# Editing an antibody Fv against KstR2

The target is the HTH-type transcriptional repressor KstR2 from Actinomycetes.

Target sequence: MSVVEPPPRAVAARSRLLRAAVEAFATKGFDATTTRDIATGAQMSPAAVYVHFRSKEEVLYELSDAGHRSFLTLIDDADDSAKPPAARLRAVIGALAAHHARDHVWSRVVNYELDSLSVEHREAIGVMRKEVARRVGTIVDAGITSGVFDVDDPQATTTLLLSMGVDVARWYRESGLMTPEQIGEFQADMAARIVGAG

Starting Fv, numbered sequentially along each chain: VH: EVQLVESGPGLVQPSQSLSITCTVSGFSLSSANVHWVRQSPGKGLEWLGVIFSGGYIDYNAAFISRLSITKDNSKSQVFFKMNSLQPNDTAVYYCDRSLSLDYSFDYWGQGTLVTVSA VL: DVLMTQSPLSLPVSLGDQASISCRSSQTLQSSGGNNYLEWYLQKPGQSPKLLIYKASNRFYGVPDRFSGSGSGTDFTLKISRVEAEDLGVYYCFQNFQDTLTFGGGTKLEIK

Predicted complex (target, then binder):
């Protein structure tokens, strides 16, 4: 018989703390960010930060875990398995690229601070990263099987397609010329060309 | 397709408890946050609380003494319970999805009207 | 709690007019990183609210470019460059920066 613990109850402070952390990590990097930096950004004492998280590495893990779960959810939102493989690929790649633009600060931390995680946490995140790749790879494989994609190396192609979206978080600026939607549409078009469907 | 659907009692007597179930489809509760928001003619839109993907909960301070939010990931259900209802708790109650730190409610339920008898 | 004050409460317009809606917060919504965590929602008659603008000035997916948000700190504005019939409804500002998340009281955009 398992005992279900009641969920924790708190006043709305966790989102504020996570937001402050993501801004600090994105600006200064993980190593240079102190718990005091996070506390100041969240308008909390350093002691109050430790009520929520044991270390700044656990804050990074929470951000990384939630970020990767968001990638998986966005794939679910965009992928209609009843559609042709080319339409599925365009929808998924476009959605992921647009997301990396809309949430570029968070996505930058999620994708580029992996080496700052503990080995155990990096392995856990790695499982989700493999699942993201597997889901996109499934669409690529469906297109190959149905004869509409011309792809020599499905795994390498899947990696390339995902890398296009990830890099958006590095260079996207809110003051730039392209909207997140325009970036998504462009990358969807490029994905179709890469797989020989467009 | 992403959907959130609220199911509640419609009519509640004063001082009784309200229970609403939010059933989600098209996404996993283990990978998204769910918020509760209500809308009343007198007070407009009010945020009530959030249950995070990992199970942590933040409450609106004004409701924390009488509100409980829980979920069952395997049933794709979020549960809202509020005690000691009064007529001014009459509102449409929504559950809303959130995936981001930069923006909040990307999908809203249709809402369920709860009327507390005068 | 952060008080979110919208003006006007009602904004009658003719189609094709420009509309401007103000939102003021009792506390700053600007983070130390310079981001303003202010959102705008539109609730059309008989519908749930839908997200229009996040971080003060960014249009959400599918939102027409006639909508623009601006402002920082405590003062924010939503502009609609040419009002169309599908823009009618109630506009709410919302802050997701301070402890308890709060909405403005709403601004009803309606035909004269």
């Amino acid at each position: 018989m398992s005992v279900v613990e009641p969920p924790p109850r708190a006043v709305a402070a966790r989102s504020r703390l996570l937001r402050a952390a993501v801004e600090a990590f994105a600006t200064k990097g993980f190593d240079a960010t102190t718990t005091r930096d996070i506390a100041t950004g969240a308008q909390m004492s350093p002691a109050a930060v430790y009520v929520h998280f044991r270390s700044k590495e656990e804050v990074l893990y929470e951000l990384s875990d939630a970020g990767h779960r968001s990638f998986l959810t966005l794939i679910d939102d965009a992928d209609d398995s009843a559609k042709p493989p080319a339409a599925r690929l365009r929808a998924v790649i476009g959605a992921l690229a647009a997301h990396h633009a809309r949430d570029h600060v968070w996505s930058r931390v999620v994708n580029y601070e992996l080496d700052s995680l503990s080995v155990e946490h990096r392995e856990a995140i790695g499982v989700m990263r493999k699942e993201v790749a597997r889901r996109v790879g499934t669409i690529v494989d469906a297109g190959i099987t149905s004869g509409v994609f011309d792809v020599d190396d499905p795994q390498a192609t899947t990696t390339l397609l995902l890398s296009m979206g990830v890099d958006v978080a590095r260079w996207y600026r809110e003051s730039g010329l392209m909207t997140p939607e325009q970036i998504g549409e462009f990358q969807a078009d490029m994905a179709a060309r890469i797989v020989g469907a467009g | 397709e992403v959907q959130l659907v609220e199911s509640g009692p419609g009519l509640v007597q004063p001082s009784q408890s309200l229970s609403i179930t939010c059933t989600v489809s098209g996404f996993s509760l283990s990978s998204a946050n769910v918020h509760w928001v209500r809308q009343s003619p007198g007070k407009g839109l009010e945020w009530l609380g959030v249950i995070f993907s990992g199970g942590y909960i933040d409450y609106n301070a004004a409701f924390i003494s009488r509100l409980s939010i829980t979920k069952d990931n395997s049933k794709s259900q979020v549960f809202f319970k509020m005690n000691s209802l009064q007529p001014n708790d009459t509102a449409v109650y929504y559950c809303d999805r959130s995936l981001s730190l930069d923006y909040s409610f990307d999908y809203w339920g249709q809402g369920t009207l709860v009327t507390v008898s005068a | 709690d952060v008080l979110m004050t919208q003006s006007p409460l009602s904004l009658p317009v003719s189609l094709g007019d420009q509309a401007s809606i103000s939102c003021r917060s009792s506390q700053t919504l600007q983070s130390s990183g310079g981001n303003n965590y202010l959102e705008w929602y539109l609730q059309k008659p008989g519908q749930s609210p839908k997200l229009l603008i996040y971080k003060a000035s960014n249009r959400f997916y599918g939102v027409p470019d006639r909508f623009s948000g601006s402002g920082s700190g405590t003062d924010f504005t939503l502009k609609i460059s040419r009002v169309e019939a599908e823009d009618l409804g109630v506009y709410y500002c919302f802050q997701n920066f301070q402890d308890t998340l709060t909405f403005g009281g709403g601004t009803k955009l309606e035909i004269k």

All structures and binding outcomes here are model predictions, not measurements.

## Trial 1: heavy D102→K

Heavy D102, in CDR-H3, sits close to the like-charged target D103. Swapping it for lysine brings a large predicted loss against the starting design. The variant cannot be placed on the target with confidence, so there are no contacts to explain the result. Reversing the charge is apparently not enough here, and the start remains the running best.

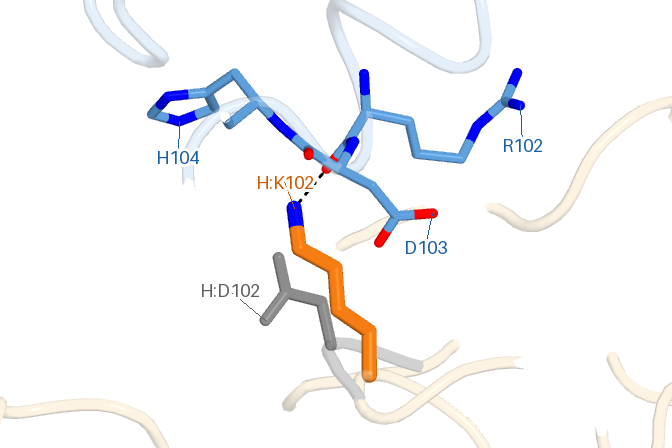
Heavy D102→K beside target R102, D103 and H104, with the old side chain gray, the new one orange and target residues blue. The close-ups each come from a single predicted structure, whose polar contacts are dashed; only those that persist from model to model count as bonds in the text.

## Trial 2: heavy D102→S

The same aspartate beside target D103 now becomes a small, neutral serine. This is a predicted loss, and the edit is dropped. Heavy S102 makes a backbone hydrogen bond to target R19, and light D99 picks up contact with target A12. Since removing the charge does not help, repulsion is probably not the main limitation at this position.

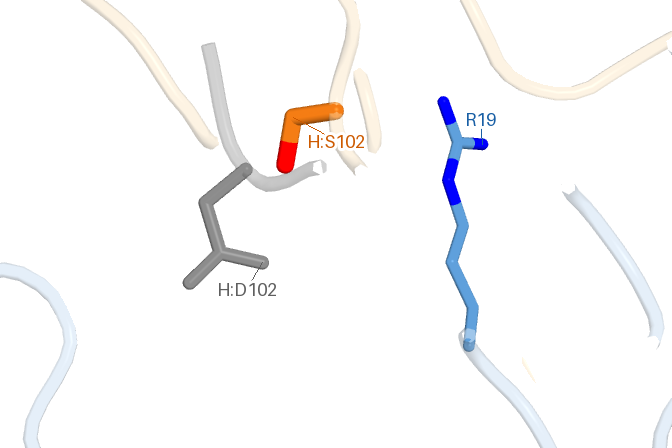
Heavy D102→S near target R19, with the old binder superposed on the new pose.

## Trial 3: light K55→R

Light K55, in CDR-L2, forms a salt bridge with target E174. With arginine there, predicted binding is essentially unchanged, so lysine stays. The broader guanidinium group keeps E174, pairs with target D103 and hydrogen-bonds to the backbone of target R102, while light G33 loses its backbone bond to target E23. The extra polar contacts may only repay the cost of shedding water.

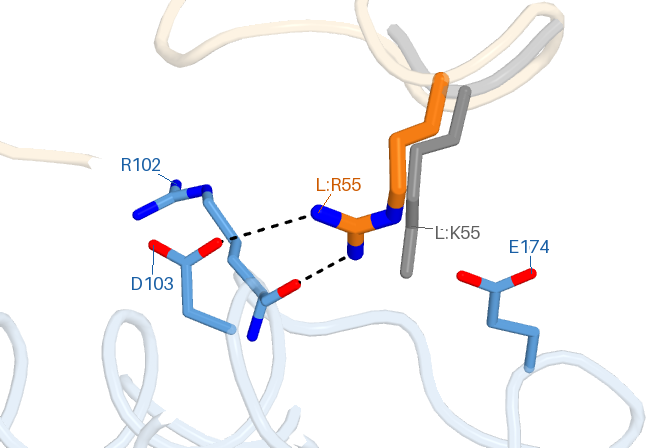
Light K55→R with target R102, D103 and E174.

## Trial 4: heavy L99→F

In CDR-H3, heavy L99 rests against target T73 and L74 and makes a backbone hydrogen bond to target S70. Phenylalanine gives neither a predicted gain nor a loss, and is not kept. It lies against the same residues but gives up the hydrogen bond. This helical surface seems to accept either hydrophobic side chain without rewarding extra bulk.

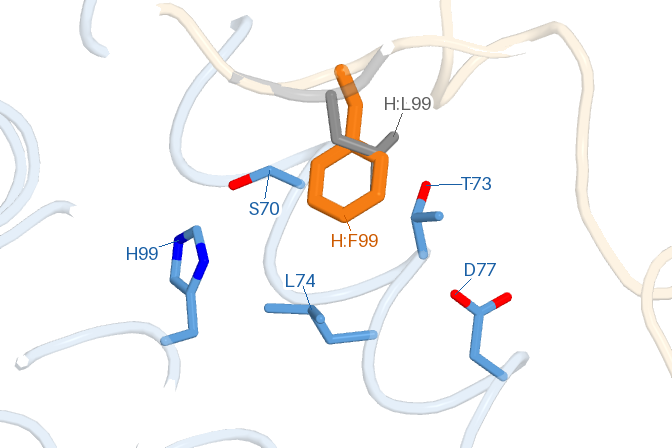
Heavy L99→F with target S70, T73, L74, D77 and H99.

## Trial 5: heavy S100→D

Heavy S100, the next residue along, hydrogen-bonds to target D103. A predicted loss follows the change to aspartate, so serine stays. Carboxylate now faces carboxylate, and trading a hydrogen bond for repulsion is the likely cause. A new salt bridge from heavy D102 to target R19 does not compensate, nor does heavy D58 exchanging its contact with target A12 for a bond to the backbone of target V11.

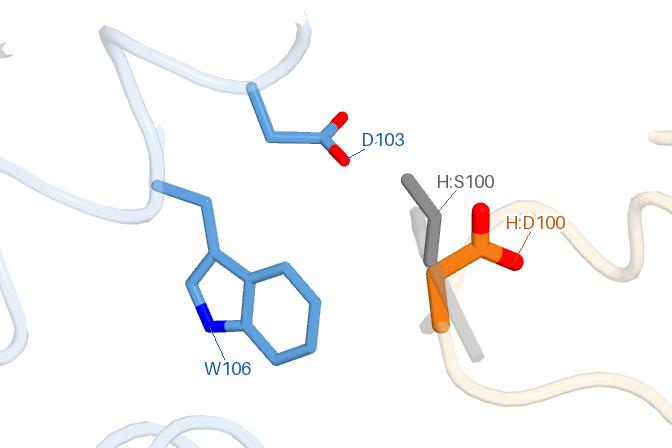
Heavy S100→D with target D103 and W106.

## Trial 6: light S31→F

Light S31, in CDR-L1, hydrogen-bonds to target E23, as do light G33, N35 and Y37. Putting phenylalanine here produces a predicted loss and is set aside. The ring touches target R19, A20, E23 and G41, but the serine's bond is gone, along with that of light G33. Added surface seems a poor substitute for a hydroxyl that satisfies the carboxylate.

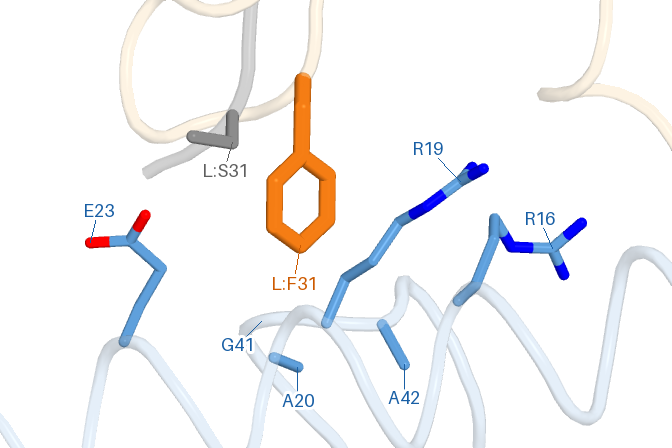
Light S31→F with target R16, R19, A20, E23, G41 and A42.

## Trial 7: light Y37→R

Light Y37, also in CDR-L1, lies against target R19 and hydrogen-bonds to target E23. The predicted loss with arginine is large, and tyrosine is retained. No reliable pose emerges, so any explanation is tentative. Arginine could in principle pair with E23, but it removes the aromatic ring and may bring positive charge too near R19.

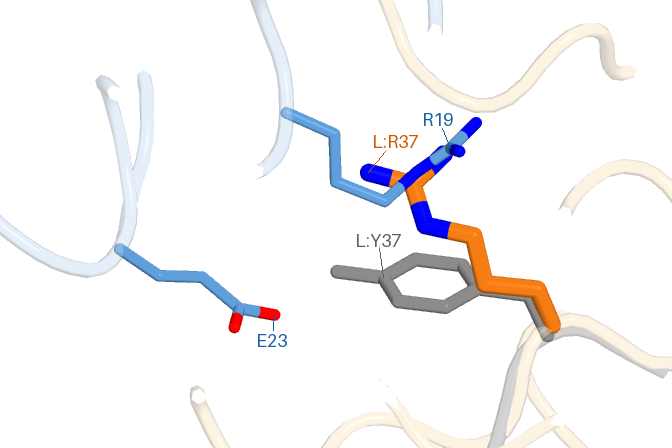
Light Y37→R near target R19 and E23, with the variant superposed on the earlier design's pose.

## Trial 8: light S31→D

Light S31, with its hydrogen bond to target E23, is now replaced by aspartate. The result is a predicted loss, leaving the start as the running best. The aspartate finds no stable partner, the pose shifts, and light G33 and Y37 both let go of E23, though light F97 gains contact with target R16. Repulsion probably contributes, and neither replacement tried here can donate the serine's hydrogen bond.

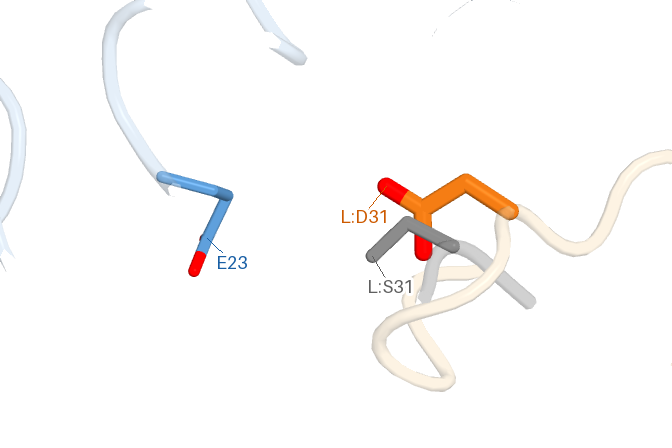
Light S31→D beside target E23.

## Trial 9: heavy D102→F

Heavy D102, still next to target D103, is changed to phenylalanine. This yields a predicted gain and becomes the running best. The ring settles against target V22, V105 and W106. Elsewhere, heavy Y56 gains a hydrogen bond to target H52 and light G33 loses its bond to target E23.

Lysine and serine also removed the negative charge, yet both fared worse, so the benefit probably comes from covering this hydrophobic patch. The nearby aspartate was a misleading guide to what the position needs.

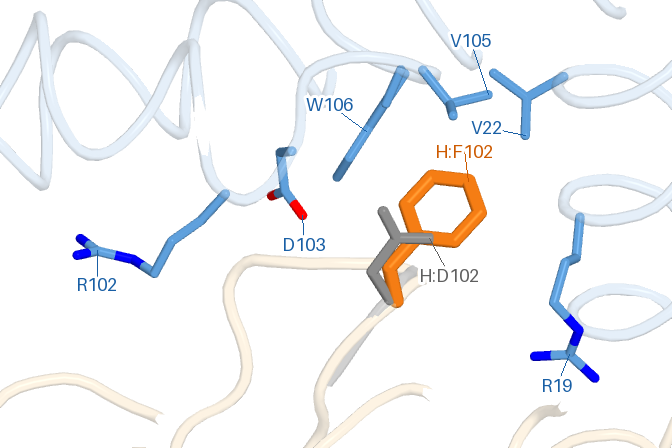
Heavy D102→F with target R19, V22, R102, D103, V105 and W106.

## Trial 10: heavy G54→R

Heavy G54, in CDR-H2, has no consistent contact with the target. Adding arginine to the design carrying heavy F102 brings a further predicted gain, and the running best now holds both edits. Heavy R54 forms salt bridges with target E62 and D65 and lies against D65. Its long, positive side chain likely helps by reaching an acidic patch that glycine left unused.

Meanwhile, heavy F102 comes into contact with target D103, light G33 recovers its bond to target E23, and heavy Y56 releases target H52.

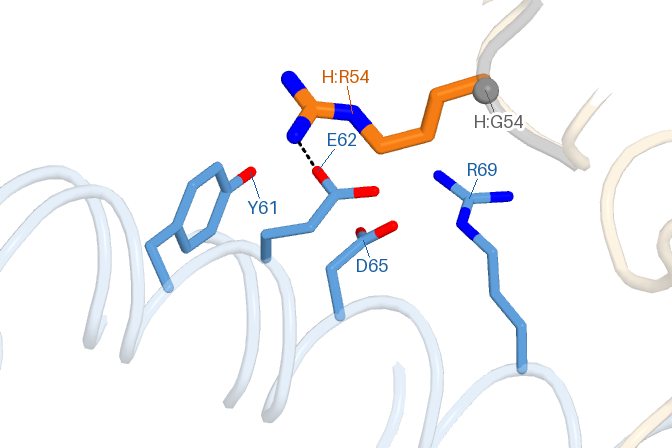
Heavy G54→R with target Y61, E62, D65 and R69.

## Trial 11: heavy I57→T

Heavy I57, further along CDR-H2, touches P7 in the target's N-terminal loop. Threonine leaves predicted binding about level with the running best and is not carried forward. It only grazes target A10, which suggests that the proline contact contributes little.

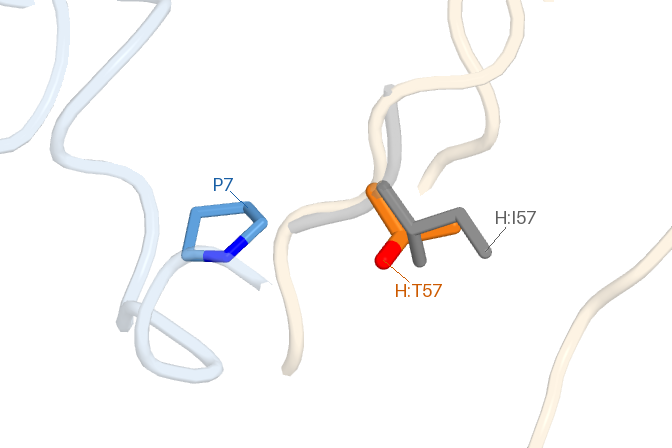
Heavy I57→T near target P7.

## Trial 12: light G33→A

Light G33 hydrogen-bonds to target E23 through its backbone. The prediction hardly moves with alanine, so glycine stays. Light A33 rests against E23 without the hydrogen bond, and a bond between light Q98 and target Q43 also disappears. The G33 bond looks dispensable, consistent with its absence in trials 3 and 9.

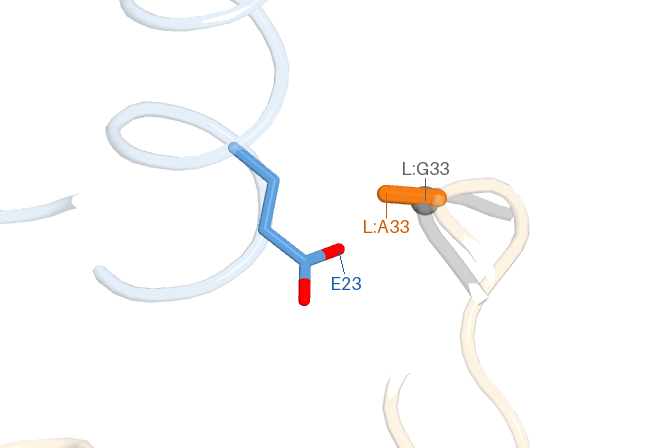
Light G33→A beside target E23.

## Trial 13: heavy S31→N

In CDR-H1, heavy S31 touches target R69 and makes a backbone hydrogen bond to target T73. Asparagine delivers a predicted gain and joins the running best. It preserves those contacts, adds a hydrogen bond to R69 and reaches target L72, although light Q98 loses its bond to target Q43. The longer amide side chain probably fits this helix better, offering the arginine a hydrogen-bond acceptor.

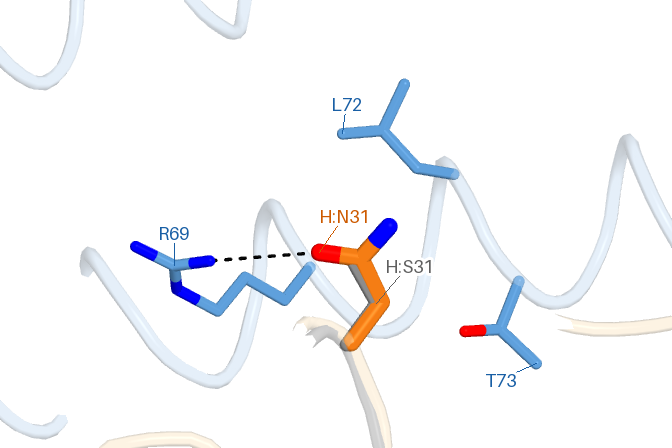
Heavy S31→N with target R69, L72 and T73.

## Trial 14: light N96→M

Light N96, in CDR-L3, makes a backbone hydrogen bond to target R19. Methionine makes no appreciable predicted difference and is not adopted. The bond survives, as it needs no particular side chain, and methionine also lies against R19. Light F97 and Q98 engage target Q43, while heavy L99 loses its bond to target S70, so these changes may offset one another.

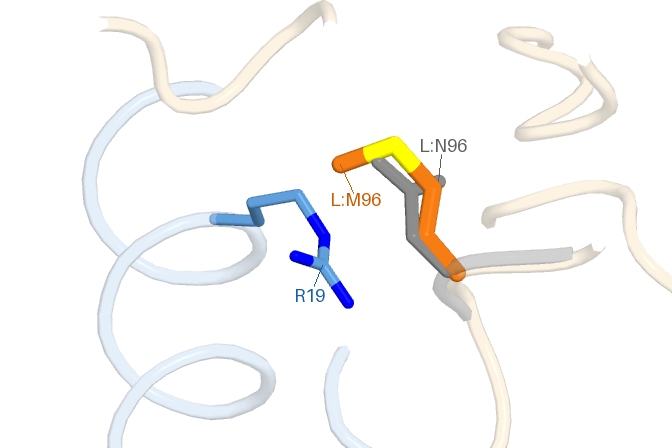
Light N96→M beside target R19.

## The final design: heavy S31→N/G54→R/D102→F

The best design overall carries these heavy-chain edits with the light chain unchanged. It shows a large predicted gain over the start, and its interface is modelled with confidence.

Final sequence: VH: EVQLVESGPGLVQPSQSLSITCTVSGFSLSNANVHWVRQSPGKGLEWLGVIFSRGYIDYNAAFISRLSITKDNSKSQVFFKMNSLQPNDTAVYYCDRSLSLFYSFDYWGQGTLVTVSA VL: DVLMTQSPLSLPVSLGDQASISCRSSQTLQSSGGNNYLEWYLQKPGQSPKLLIYKASNRFYGVPDRFSGSGSGTDFTLKISRVEAEDLGVYYCFQNFQDTLTFGGGTKLEIK

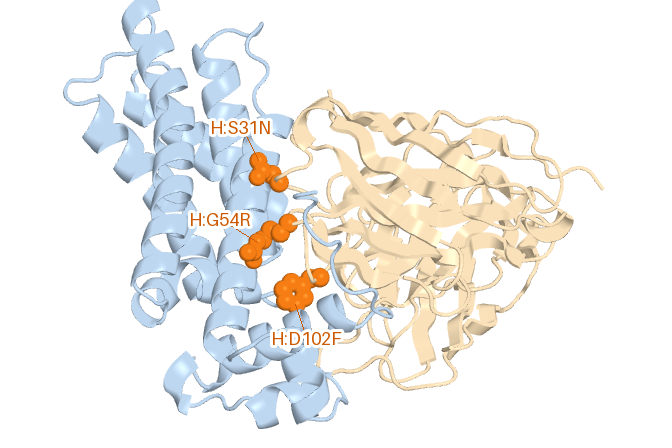
The final complex, with the target pale blue, the binder pale orange and side chains that differ from the start as orange spheres.

## What KstR2 wants from a binder

The predictions favor an aromatic ring at heavy 102 against target V22, V105 and W106, next to heavy L101 on the same patch. They also favor arginine at heavy 54 for target E62 and D65, and asparagine at heavy 31 for target R69 and L72. Neutral hydrogen-bond donors are worth preserving: heavy S100 for target D103, and light S31 and Y37 for target E23, with the tyrosine ring against target R19.

Heavy 57 and 99 and light 33, 55 and 96 tolerate the replacements tried, without predicted benefit. The salt bridges from heavy R97 to target D77 and from light D99 to target R16 persist but were not tested.

The predictions argue against aspartate at heavy 100 or light 31, where it faces target acids, and against a bulky ring at light 31. They also disfavor lysine or serine at heavy 102 and arginine at light 37. A nearby acid alone does not justify a positive charge, whose predicted gain comes where it reaches an unused acidic patch without sacrificing an existing side chain.